The target is an ATPase from Rhodocyclales, and the sequence shown may be a single domain of it. The site is a surface of beta strands and neighbouring loops, where nonpolar and aromatic side chains lie among charged ones.

Target sequence: MSRHSKATSSHPVRHDRLIQEHRHDPYAERAKPAEPAACPDCGAVFHGGRWRQGTAAADAHARVCPACKRVRDKFPAGVVMIGGEFGAAEKDEYLRLIEHEANAEGGEHAIERIMDIDEEDGTLVVTTTGVHLARRIGEALQHAHRGLLEFKYSDSECFVRVYFWH

The binder is a 117-residue nanobody that starts as: QVQLVESGGGLVQSGDSLRLSCTASGRTAGIYIMGWYRQAPGKRRELVADIILDKFTKYADSVKGRFTISRDNTKDTVYLQMNSLKPEDTAVYYCNAQGPTPQLDYWGKGTQVTVSS

All structures and binding effects described here are computed predictions, not laboratory measurements. Residues are numbered sequentially along each chain, without an antibody numbering scheme.

At the start, the binder's CDR1 lies near target M81, E120 and T123, its CDR2 reaches from target K74 to D118, and its CDR3 meets target R161, Y163 and W165. Each variant mutates the binder and is compared with the parent sequence, meaning the best design so far.

Q: What happens with K58M in CDR2?

A: It comes out ahead in the prediction and becomes the parent sequence. Methionine gives up the lysine's salt bridge to target E157, keeps its contacts with target F75 and F159, and adds P76. Binder K55 also settles against target D118. Packing on this nonpolar patch seems to matter more than the charge pair.

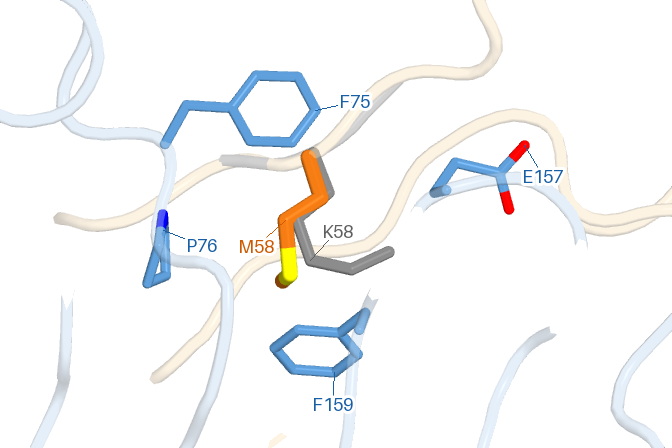
K58M is shown with the old side chain in gray, the new one in orange, and target F75, P76, E157 and F159 in blue. Each close-up shows one of several predicted models, with close polar atoms joined by dashes; only those that persist from model to model count as bonds in the text.

Q: How does I52T, also in CDR2, fare?

A: It is predicted to destabilize the complex greatly and is dropped. The isoleucine rests on target V79 and F159. The variant cannot be placed reliably on the target, so its contacts are unknown, but a smaller, polar threonine plausibly covers these hydrophobic residues poorly.

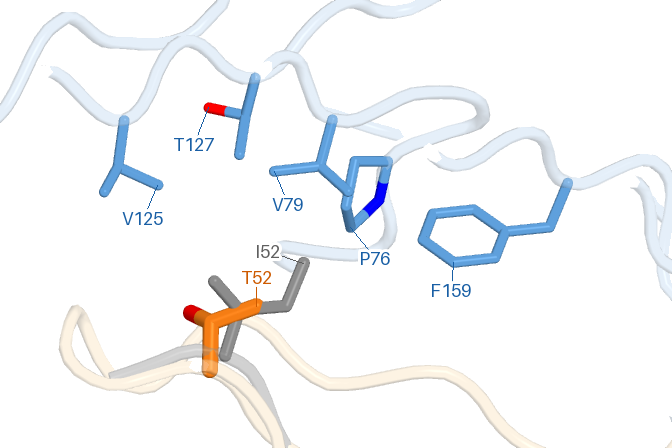
I52T is overlaid on the parent's pose, near target P76, V79, V125, T127 and F159.

Q: What about the CDR2 pair L53V + F56Y?

A: This variant comes out far behind in the prediction, so the parent sequence stays. The shorter valine loses the leucine's hold on target D118, E120 and V125. Tyrosine keeps the phenylalanine's contacts and adds a hydrogen bond to target D116, while elsewhere binder K64 loses a salt bridge to target D73. Lost packing at position 53 is a likely cause, though the mutations are not tested separately.

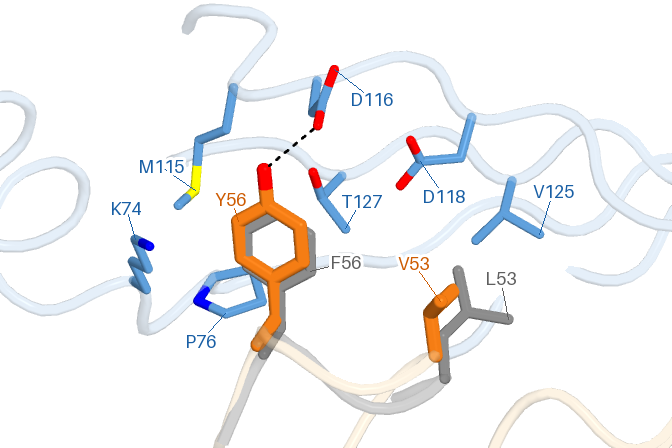
L53V + F56Y is shown with target K74, P76, M115, D116, D118, V125 and T127.

Q: What does K55Y do in CDR2?

A: It is predicted to destabilize the complex strongly, and lysine is retained. The lysine forms salt bridges with target D116 and D118. Tyrosine hydrogen bonds to both, but a neutral hydroxyl is probably a poor substitute for a positive charge beside neighbouring carboxylates.

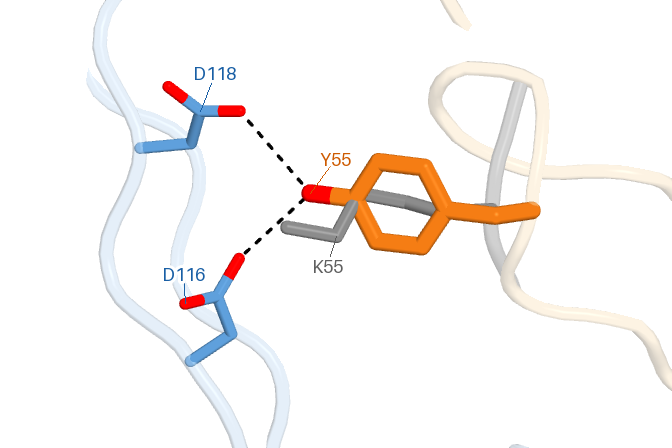
K55Y appears beside target D116 and D118.

Q: Turning to CDR3, what is the effect of D105L?

A: The prediction is essentially unchanged, and the mutation is not kept. The aspartate's salt bridge to target K152 gives way to a glancing leucine contact, and some packing shifts elsewhere. That bridge appears to contribute little.

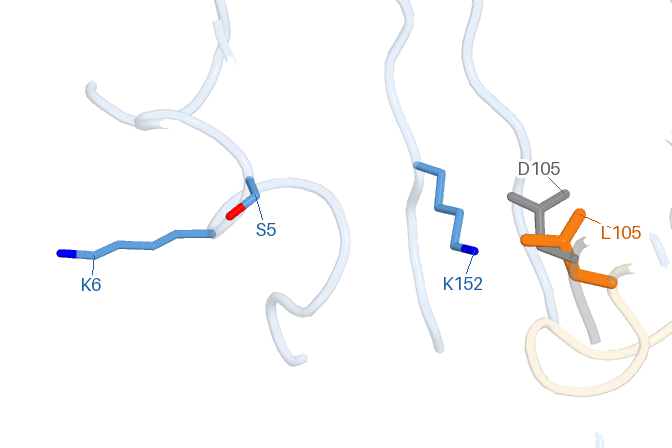
D105L is drawn with target S5, K6 and K152.

Q: How does I33V in CDR1 compare with the parent sequence?

A: It falls far behind in the prediction and is discarded. Isoleucine touches both M81 and R161 of the target, whereas valine, one carbon shorter, reaches only M81. Binder K55 also loses its packing against target D118. Even a conservative mutation can apparently be costly where a side chain spans separate partners.

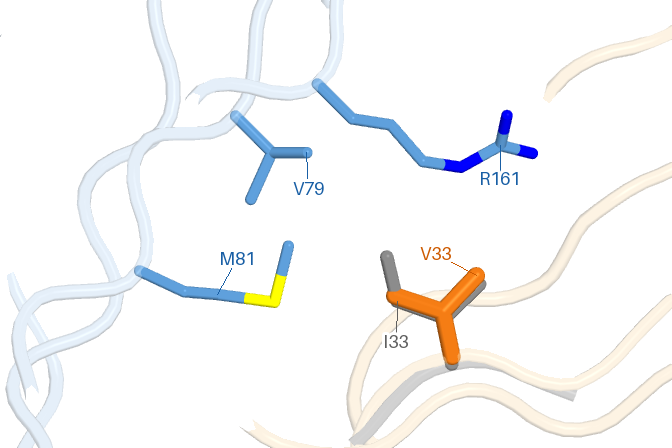
I33V is shown near target V79, M81 and R161.

Q: What follows from I52L + T101S, in CDR2 and CDR3?

A: Together they are predicted to destabilize the complex, and neither is carried forward. Leucine keeps target V79 but trades F159 for V125. Serine, lacking threonine's methyl group, no longer rests on target W165. Either change in aromatic contact could be responsible.

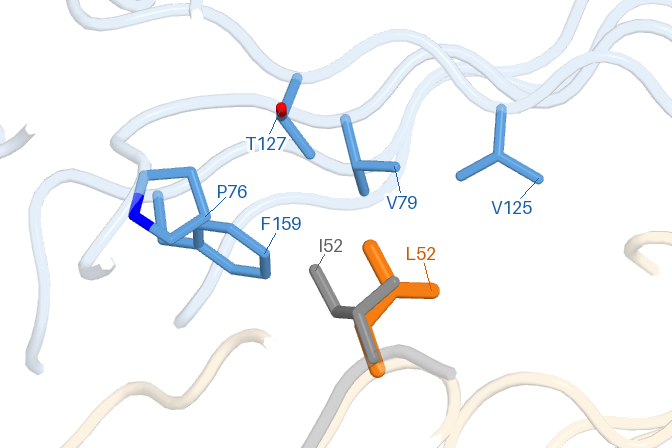
The I52L mutation is drawn among target P76, V79, V125, T127 and F159.

Q: And P102D in CDR3?

A: The variant comes out behind in the prediction, so proline stays. Proline lies against target E150, Y163 and W165. Aspartate contacts target K152 instead and brings its negative charge close to E150, while binder T101 slips off target W165. Repulsion and lost packing probably both contribute.

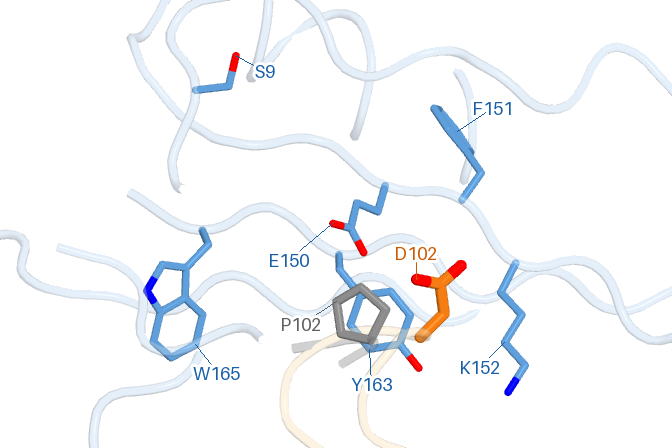
P102D is shown with target E150, K152, Y163 and W165 among its neighbours.

Q: Back in CDR2, how does F56W + M58R do?

A: This pair is predicted to stabilize the complex, and the variant becomes the parent sequence. Tryptophan meets the same target residues as phenylalanine: K74, P76, M115, D116 and T127. Arginine stays against target F75 and F159 but loses P76. The larger ring may fill its site more fully while arginine's long stem stands in for methionine, but the contacts do not reveal which mutation brings the gain.

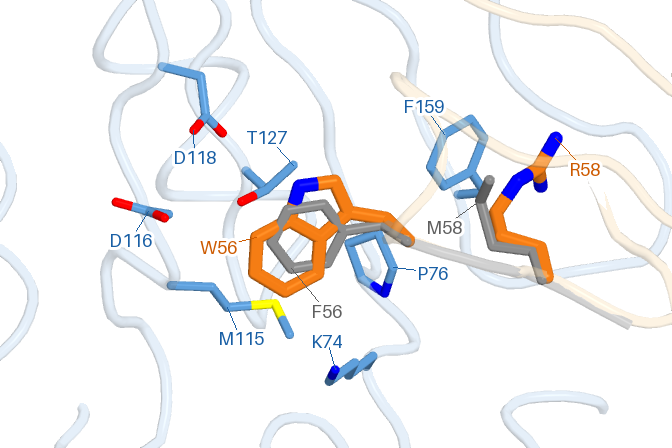
F56W + M58R appears with target K74, P76, M115, D116, D118, T127 and F159.

Q: What does T101I change in CDR3?

A: The variant is about level in the prediction, and threonine remains. Both side chains lean on target W165. Both are branched at the beta carbon and carry a methyl group there, which may be all this contact needs.

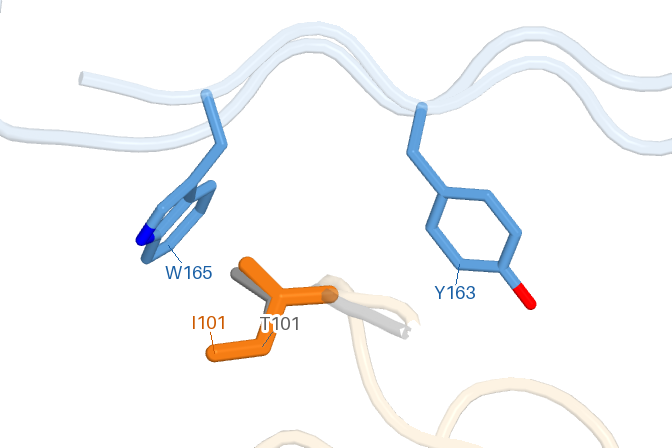
T101I is drawn beside target Y163 and W165.

Q: What is the outcome of G99I + D105Y, both in CDR3?

A: The pair is predicted to destabilize the complex severely and is rejected. In the parent sequence, G99 just grazes target M81 and Y163, and D105 pairs with target K152. No dependable binding arrangement emerges for the variant, so its contacts cannot explain the loss.

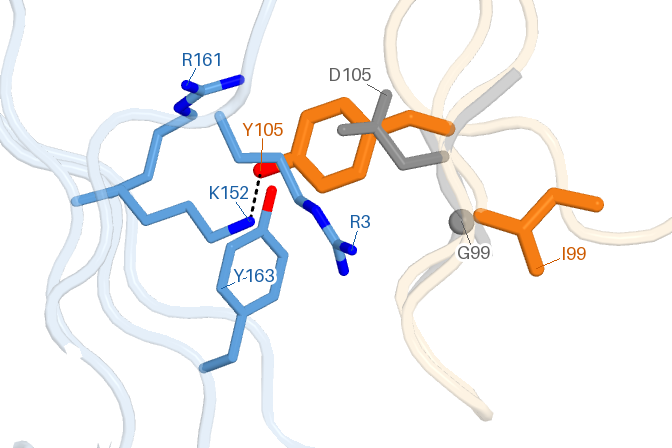
G99I + D105Y is shown with target R3, K152, R161 and Y163.

Q: What does D105Y do alone?

A: It leaves the predicted stability about the same and is not adopted. The salt bridge to target K152 disappears, and tyrosine only brushes target R161. This points to G99I, alone or in combination, as the source of the previous loss. Glycine may allow a loop shape or close approach that isoleucine cannot.

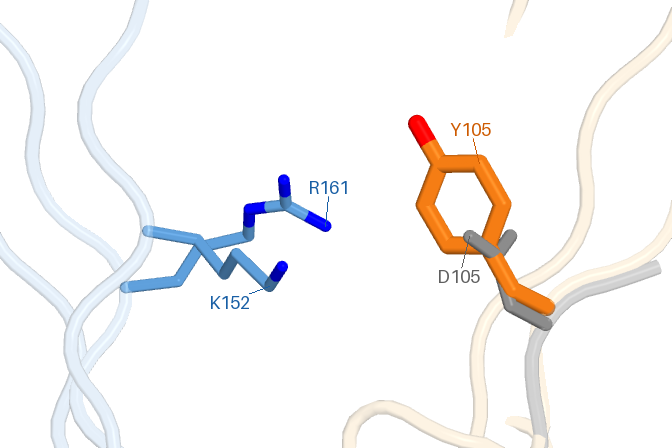
D105Y appears near target K152 and R161.

Q: Where does L53F + P100F, in CDR2 and CDR3, land?

A: It lands far behind in the prediction, and the parent sequence stands. Binder F53 keeps target E120 and V125 but loses D118. Binder F100 presses on target T123, which proline only skimmed. Although binder L47 gains contact with target E157, binder Y32 loses its hydrogen bond and packing with target T123, and binder I52 leaves target V79. The added bulk may displace these neighbours, but neither ring can be blamed alone.

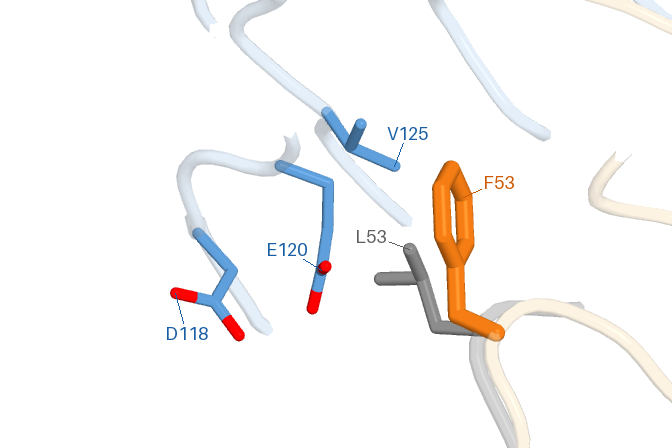
The L53F mutation is shown with target D118, E120 and V125.

Q: What happens with P100N in CDR3?

A: Asparagine comes out ahead in the prediction and is carried into the parent sequence. Proline makes only faint contact with target M81, T123 and Y163, whereas asparagine hydrogen bonds to T123 with no contacts lost elsewhere. A compact polar group seems well suited to that threonine's hydroxyl.

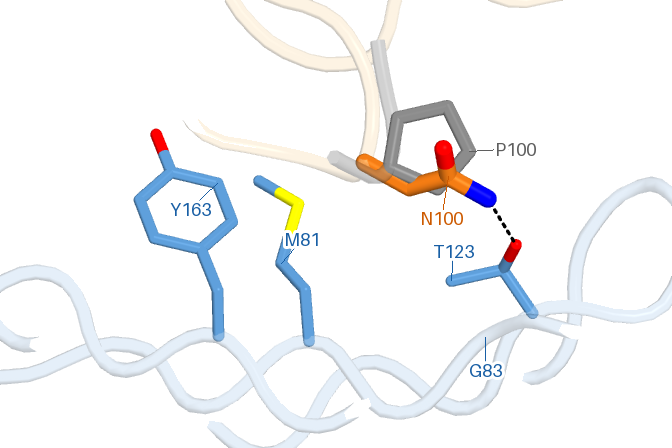
P100N is drawn among target M81, G83, T123 and Y163.

Q: How does D105N in the same loop compare?

A: It is neither clearly ahead nor behind in the prediction, so aspartate stays. In this parent sequence D105 hardly reaches target K152, and asparagine finds no lasting partner. Binder Y32 and N100 gain packing on target V125 and M81, respectively, while binder Q98 loses its hydrogen bond to target Y163. These shifts may offset one another.

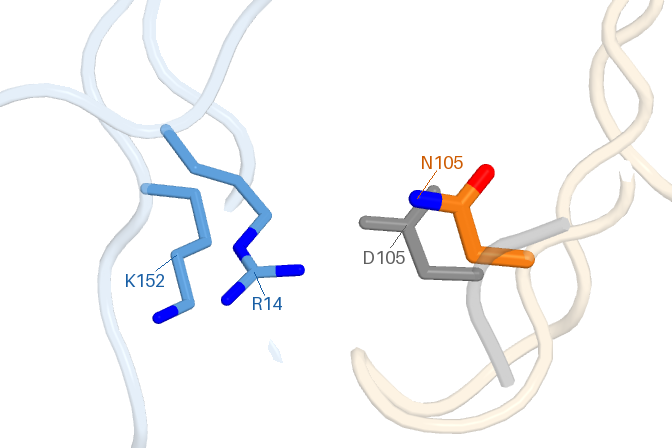
D105N is shown with target R14 and K152.

Q: What is the effect of P102W in CDR3?

A: Predicted stability barely moves, and the parent sequence is kept. Tryptophan holds on to target E150 and Y163 and exchanges W165 for L148 and K152. Binder Y32 and N100 gain some packing, while binder Q98 loses its hydrogen bond to target Y163. This position seems to accept a large neutral ring more readily than a negative charge.

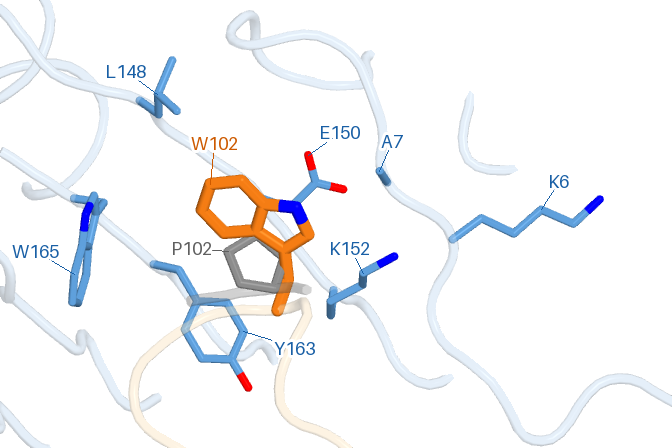
P102W appears with target L148, E150, K152, Y163 and W165 among its neighbours.

The best design overall is F56W + K58R + P100N relative to the start. It comes out far ahead of the starting nanobody in the prediction, and its interface is modelled with confidence.

Final sequence: QVQLVESGGGLVQSGDSLRLSCTASGRTAGIYIMGWYRQAPGKRRELVADIILDKWTRYADSVKGRFTISRDNTKDTVYLQMNSLKPEDTAVYYCNAQGNTPQLDYWGKGTQVTVSS

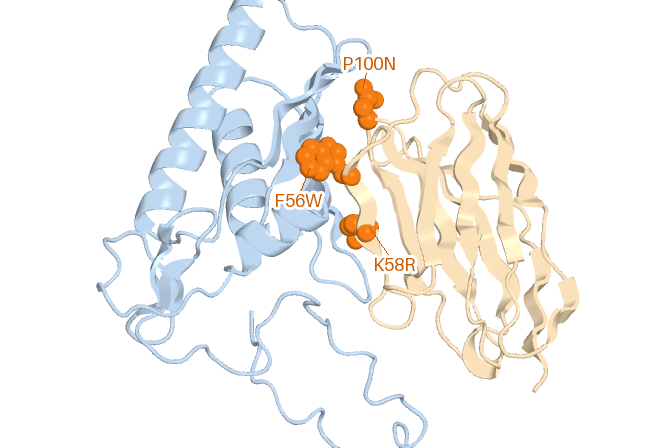
The whole final complex shows the target in pale blue and the binder in pale orange, with the side chains of F56W + K58R + P100N as orange spheres.

Against this target, the predictions favor a closely fitted CDR2. Binder I52 covers target V79 and F159, L53 lies across target D118, E120 and V125, and K55 supplies a positive charge for target D116 and D118. A large aromatic at binder position 56 fits between target P76 and M115, and a long side chain at 58 packs against target F75 and F159 without needing a salt bridge. In CDR1, the favored design keeps the full reach of I33 and the hydrogen bonds from Y32 to target E120 and T123.

In CDR3, the predictions favor glycine at 99, a small hydrogen-bonding residue at 100, threonine or isoleucine at 101, and a neutral residue that packs well at 102. Position 105 is tolerant. They argue against shortening 33, putting a small polar residue at 52, replacing the charge at 55 with a neutral ring, or placing an acid next to target E150. Resizing 53 and adding bulk at 99 or 100 also look unfavorable, though that evidence comes from paired mutations.